# Fitting a minibinder to the strand edge of a PqqD family protein

One leucine in the target, a PqqD family protein from Mediterraneibacter, does double duty. Its backbone offers hydrogen bonds along the edge of a strand, while its side chain meets both a strand and a helix of the starting design, a 76-residue minibinder.

Target sequence: MTKGKGREIIWLLAEKFRTNPEFIYREIAGEFVLIPSGETARQFNGLASLNKTGVFLWKLLEQERTLKELSIAFAEEYELTEEQSLEDVTAFLELALTRKLIIRS

Starting binder: SRAIERALFELVKEHPIYPINAPDGDDASEAELGFAGPTVDDLDDPRVRRRFERMARIAEEVYPELWEERLREARR

Predicted structure:
């Protein structure tokens, strides 16, 4: 698995991303959890959780965002270089897309 | 009691919580309690117990009917 493959997918399509509305965000007992609903609940066995940086990205993605917009906001919030932020956000998006928490819009 | 704790531990294992974390400064190990490793005996560690109790509260809110059924079974 290479960063080039994930980067190509995002750059080539010039896509916007957003949260999958079939996942419900809840804060329960100090944990940040995503609860599948609808048809997704029949297919997704269990829940997802997010750390604080993941929650930051999740909440930004409640509106359609490009990779560039996410990377800029993430770099500013966490005082990262543009390069480090792009790597971190891309890794998050690849995992979240694979698990269908985030969808292309 | 231990019977109740065992029933809830089984419930947590059946409905795992998958960490989807953004990188940097992440202590992701806490989210894996429901996947692998620990047995009921690991609840002697206070950190494991606190995490388990949080997961149990999550399971109670998310799966209330299953929660009640497992408690009923454990009290028999």
């Amino acid at each position: 698995m290479t960063k080039g493959k994930g980067r190509e997918i995002i750059w080539l399509l010039a896509e916007k991303f957003r949260t999958n509305p079939e996942f419900i965000y809840r804060e329960i007992a100090g944990e940040f959890v995503l609860i599948p609903s609808g048809e997704t609940a029949r297919q997704f066995n269990g829940l997802a959780s997010l750390n604080k940086t993941g929650v930051f990205l999740w909440k930004l993605l409640e509106q359609e965002r490009t990779l560039k917009e996410l990377s800029i906001a993430f770099a500013e919030e966490y005082e990262l270089t543009e390069e480090q932020s792009l790597e971190d956000v891309t890794a998050f998006l690849e995992l979240a897309l694979t698990r269908k928490l985030i969808i292309r819009s | 009691s231990r019977a109740i704790e065992r029933a809830l531990f089984e419930l947590v294992k059946e409905h795992p919580i998958y960490p989807i974390n953004a990188p940097d400064g992440d202590d992701a190990s806490e989210a894996e309690l429901g996947f692998a490793g620990p047995t009921v005996d690991d609840l002697d560690d206070p950190r494991v117990r606190r995490r388990f109790e949080r997961m149990a509260r999550i399971a109670e809110e998310v799966y209330p009917e299953l929660w009640e059924e497992r408690l009923r079974e454990a009290r028999r």

That leucine is the target's L47. The binder's first strand pairs with it and with S49, the following loop reaches the target's T53 and F92, and the binder's third helix lies across the target's R26, I28 and E31. Each step makes one mutation in the best design so far. All structures and outcomes here are computed predictions, and none comes from an experiment.

## The third helix and the entry to the strand

Step 1 is R57->I, in the binder's third helix, and there is reason to expect that it leaves binding about as strong as before. Arginine rests against the target's A29, and so does isoleucine. Elsewhere, the binder's Y18 picks up a contact with the target's R99. Since alanine's side chain is only a methyl group, a little hydrocarbon may be all this contact needs. The binder keeps R57.

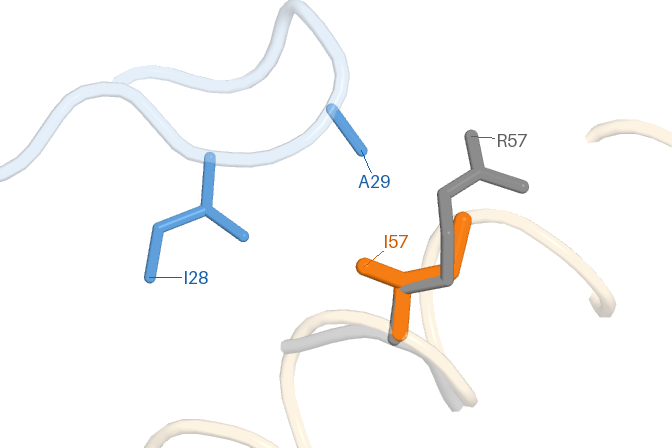
The binder's R57->I, with the old side chain in gray, the new one in orange and the target's I28 and A29 in blue. These views use one predicted model apiece and draw its polar contacts as dashes; the discussion ignores those that don't recur across predictions.

In step 2, the P16->H change is predicted to hurt binding. P16 sits in the loop just before the binder's first strand, where its backbone hydrogen-bonds to that of the target's L47. With histidine, the binder has no reliable placement on the target. Proline restricts the backbone, so it may be holding the entry to the strand in shape for pairing. P16 stays.

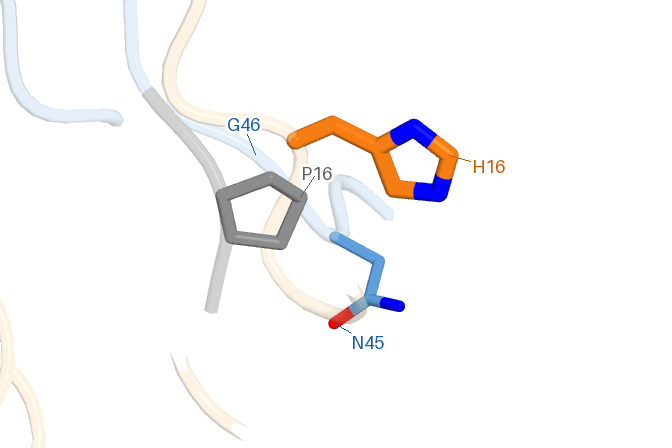
P16->H on the binder, beside the target's N45 and G46.

Step 3 puts E61->L on the binder, and predicted affinity falls relative to the best design so far. This third-helix glutamate forms a salt bridge with the target's R26 and leans on I28. Leucine cannot supply the charge, which may be part of the cost, but the modelled complex is too uncertain to show what it does instead. The mutation is dropped.

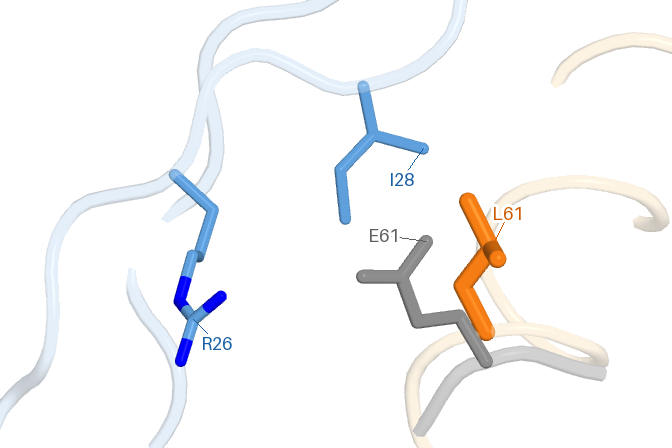
E61->L on the binder, with the target's R26 and I28.

The way I see it, M55->N in step 4 is a non-event for predicted binding. Neither residue makes a lasting contact with the target from this spot on the third helix. The binder's Y18 gains a contact with the target's R99, and its I58 with the target's V33, without any clear benefit. The binder keeps M55.

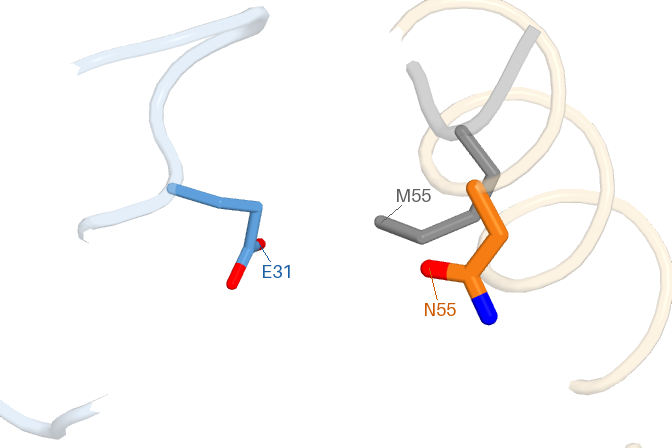
M55->N on the binder, shown with the target's E31.

Should I58->K be made, as in step 5, recognition of the target is expected to deteriorate sharply. The binder's I58, also on the third helix, nestles against the target's I28 and E31. With lysine, no dependable bound arrangement emerges. A positive charge near E31 might look attractive, but the likelier effect is to put a charge where a branched, nonpolar side chain fits. The starting design remains the best so far.

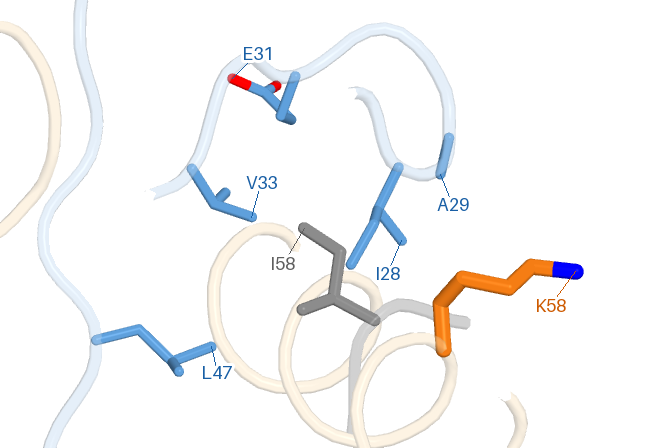
I58->K on the binder, among the target's I28, A29, E31, V33 and L47.

## The paired strand

Step 6 is P19->R, in the binder's first strand, and there is reason to expect stronger binding from it. Proline only grazes the target's S49 and L95. Arginine forms a salt bridge with the target's E31, hydrogen-bonds to S49 and lies along S49 and L50. Its length and charge plausibly let it use polar partners that proline cannot.

The neighbouring contacts shift too. The binder's P23 gains a backbone hydrogen bond to the target's T53, its D24 meets that same threonine, and its A28 meets the target's A91. In exchange, the binder's I17 and I20 lose touch with the target's S49 and L95 respectively, and its N21 loses a hydrogen bond to the backbone of the target's N51. P19->R is carried forward.

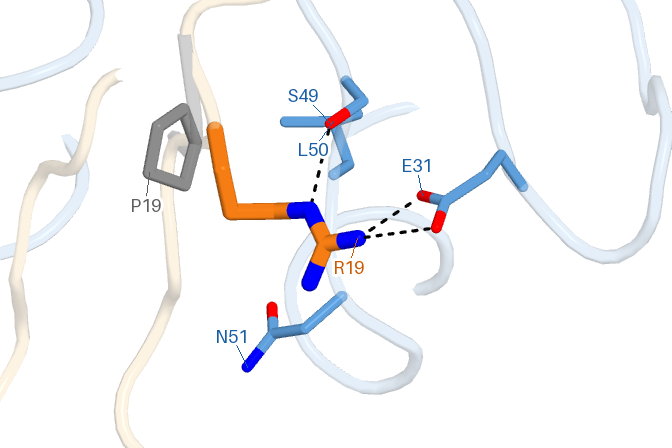
P19->R on the binder, with the target's E31, S49, L50 and N51.

In step 7, the I17->T change badly hurts predicted binding. The binder's I17 presses against the target's L47 from the first strand, and the threonine variant cannot be placed on the target with any certainty. Threonine keeps the branched shape that strands favor, but it is smaller and polar. That points to the loss of hydrophobic contact as the problem. I17 stays.

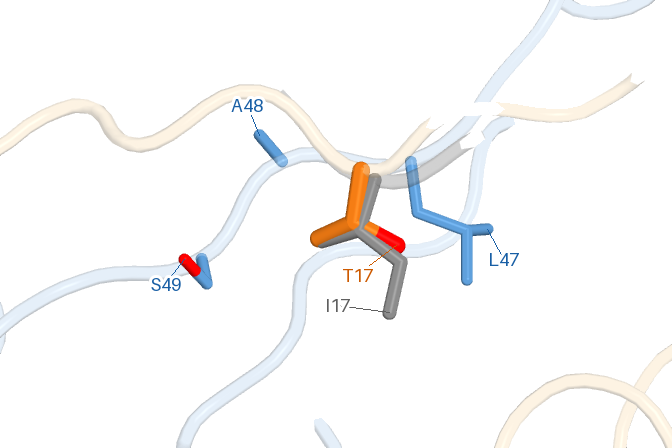
I17->T on the binder, next to the target's L47, A48 and S49.

## The loops and flanking helices

Step 8 puts P38->H on the binder, and computed affinity rises far above that of the best design so far. Neither proline nor histidine keeps up any contact with the target from this loop, so the contacts do not explain the gain. An effect on the binder's own fold is possible, though that is a guess. P38->H is carried forward alongside P19->R.

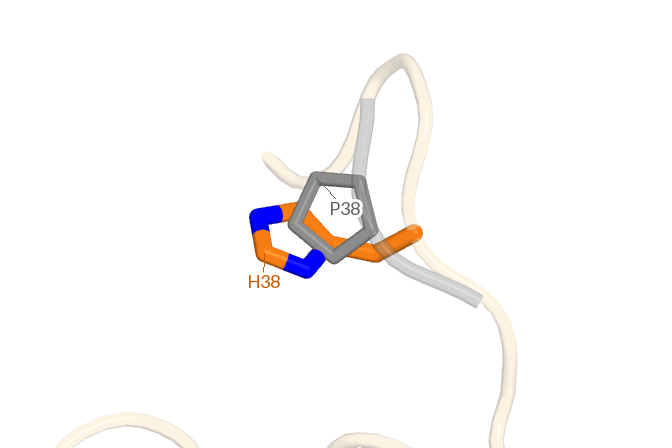
P38->H on the binder, with no target residue near enough to draw.

As I read it, A28->G in step 9 is a large loss for modelled binding. The binder's A28, in a loop, sits against the target's A91. Glycine gives up that contact and merely brushes the target's L95. Removing the methyl group both takes away a small nonpolar contact and loosens the backbone, and either could matter. The alanine is retained.

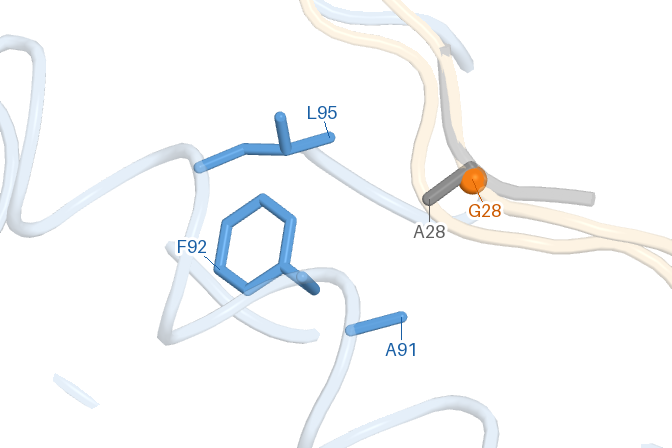
A28->G on the binder, near the target's A91, F92 and L95.

Should E61->P be made, as in step 10, recognition is predicted to continue much as before. In the best design so far, the binder's E61 touches the target's I28 but shows no salt bridge to R26. Proline only skims I28, and the binder's R19 loses contact with the target's L50.

This is surprising, because proline usually disturbs a helix and leucine fares worse here in step 3. The two are tested in different designs, however, and with the salt bridge already absent there may be less to lose. E61 stays.

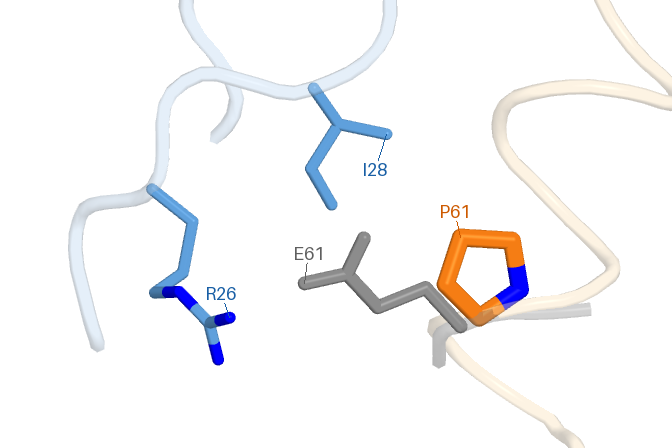
E61->P on the binder, with the target's R26 and I28.

Step 11 is E14->D, in the binder's first helix, and we can expect binding to be neither stronger nor weaker. Both residues have only a glancing contact with the target's N45, so shortening the side chain while keeping its charge probably changes little. The binder's E30 loses a contact with the target's R99 at no evident cost. The mutation is not kept.

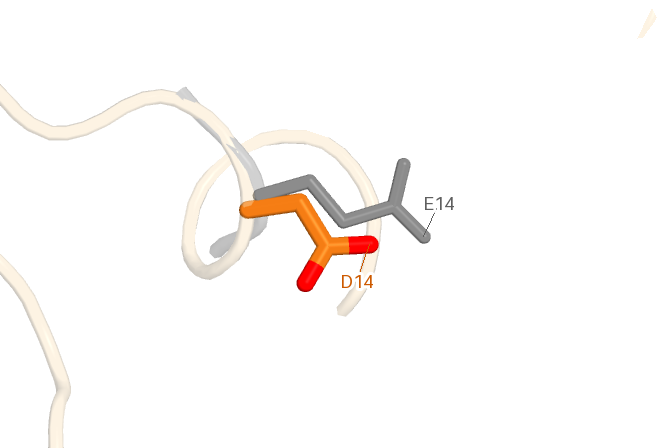
E14->D on the binder, with no target residue close enough to show.

In step 12, the P23->R change weakens predicted binding. The binder's P23, in the loop after the first strand, touches the target's D88 and hydrogen-bonds through its backbone to T53. Arginine keeps these, adds a backbone hydrogen bond to the target's N51 and a salt bridge with D88, and lies against T53, F74 and L80.

Meanwhile, the binder's R19 no longer rests on the target's S49 and L50, and its A22 loses a backbone hydrogen bond to the target's T53. The new contacts may come at the price of pulling the strand and loop out of position. P23 stays.

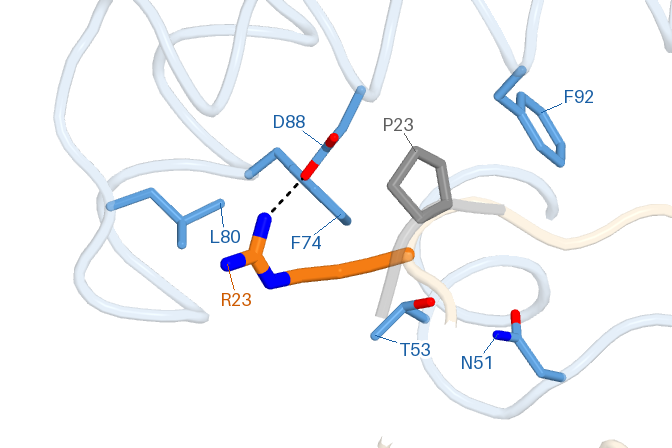
P23->R on the binder, among the target's N51, T53, F74, L80, D88 and F92.

## The first and second strands

Step 13 puts I20->P on the binder, and predicted affinity drops far below that of the best design so far. The binder's I20 pairs its backbone with the target's S49 and sets its side chain among L50, F92 and L101. The proline variant finds no convincing position on the target. Proline lacks a backbone amide hydrogen and fits strands poorly, so it probably spoils both the pairing and the hydrophobic fit. The mutation is dropped.

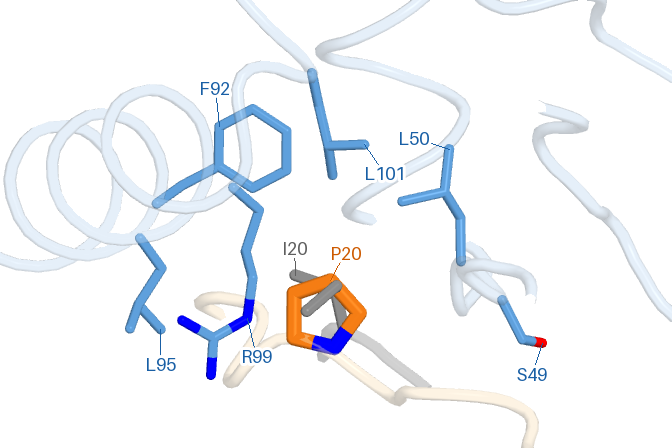
I20->P on the binder, with the target's S49, L50, F92, L95, R99 and L101.

To my eye, A31->V in step 14 is a gain for predicted binding. Neither residue has a steady contact with the target from this position in the binder's second strand. The only interface change is that the binder's I20 loses touch with the target's L50, which does not account for the result. Valine favors strands more than alanine does, so it may steady the binder itself. A31->V is carried forward.

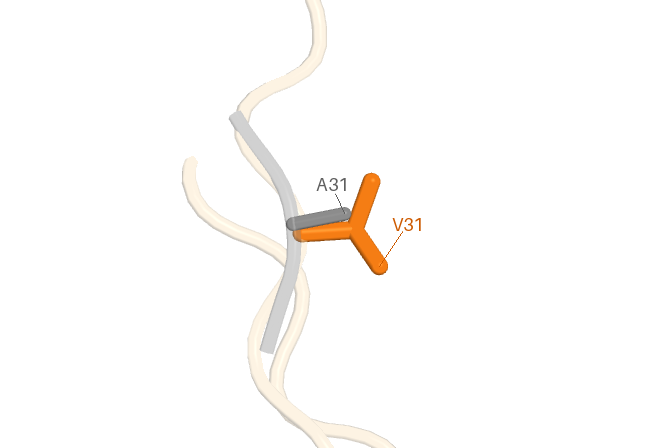
A31->V on the binder, with no target residue within drawing distance.

Should I17->S be made, as in step 15, modelled recognition deteriorates severely. Serine still touches the target's L47, and the binder's Y18 gains a contact with the target's A48, while its I20 loses the target's L101. Together with threonine in step 7, this suggests that reaching L47 is not enough and that the position needs nonpolar bulk. I17 stays.

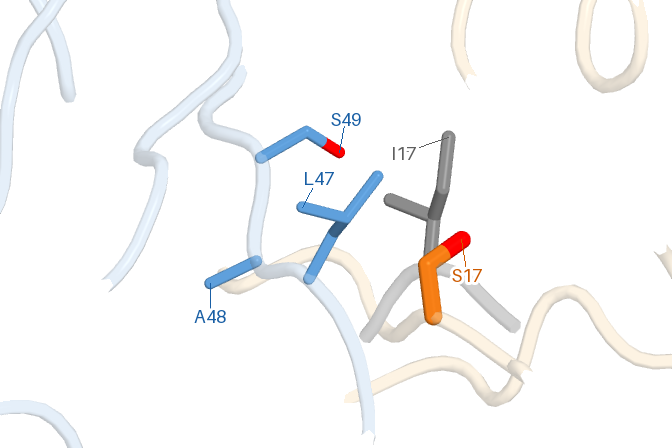
I17->S on the binder, beside the target's L47, A48 and S49.

Step 16 is S29->M, in the binder's second strand, and there is reason to expect much weaker binding. Serine hardly reaches the target's L95, whereas methionine settles against both A91 and L95. However, the binder's A28 loses its own contact with A91, and the target's T53 loses its hydrogen bond with the binder's P23 and its contact with D24. The larger side chain seems to pry the preceding loop away. S29 is retained.

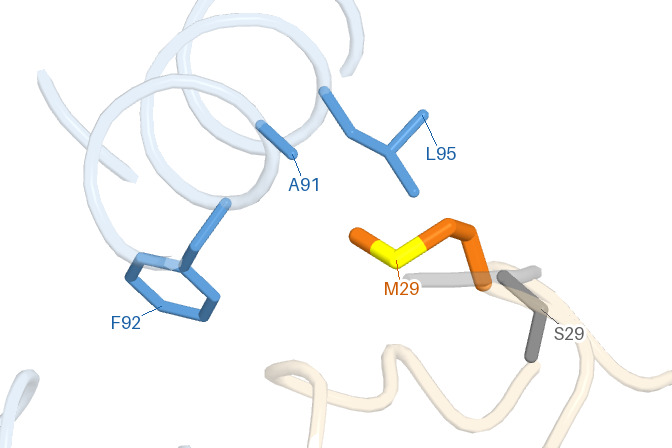
S29->M on the binder, near the target's A91, F92 and L95.

## The whole interface

The best design overall carries P19->R/A31->V/P38->H. It is predicted to bind far better than the starting design, and its interface is modelled with confidence.

Final binder: SRAIERALFELVKEHPIYRINAPDGDDASEVELGFAGHTVDDLDDPRVRRRFERMARIAEEVYPELWEERLREARR

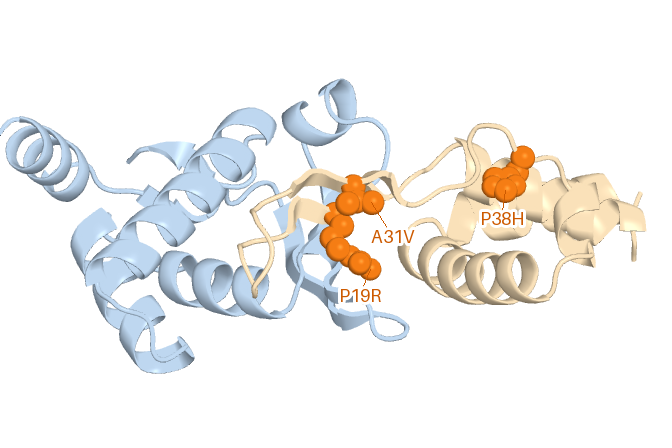
The final complex, with the target in pale blue, the binder in pale orange and the side chains changed by P19->R/A31->V/P38->H as orange spheres.

The predictions favor a binder that pairs with the target's L47 and S49 through the backbone of its P16, Y18 and I20. Binder position 16 does better with proline than histidine. Positions 17 and 20 suit bulky, nonpolar, strand-forming residues, facing the target's L47 and its F92, L95 and L101 patch respectively. At binder position 19, arginine is preferred to proline and reaches the target's E31.

On the third helix, the predictions favor a hydrophobic residue at 58, against the target's I28. In the final model, the binder's V62 covers the target's I35 and L47, while its R54 and E61 form salt bridges with the target's E31 and R26, although the latter bridge comes and goes. Near the target's T53 and A91, the binder does best with its compact P23, A28 and S29. Valine at 31 and histidine at 38 are also favored, apparently indirectly.

The changes to avoid in the binder, by these predictions, are small polar residues at 17, proline at 20, lysine at 58, glycine at 28, and long side chains at 23 or 29 that gain contacts of their own while their neighbours lose theirs.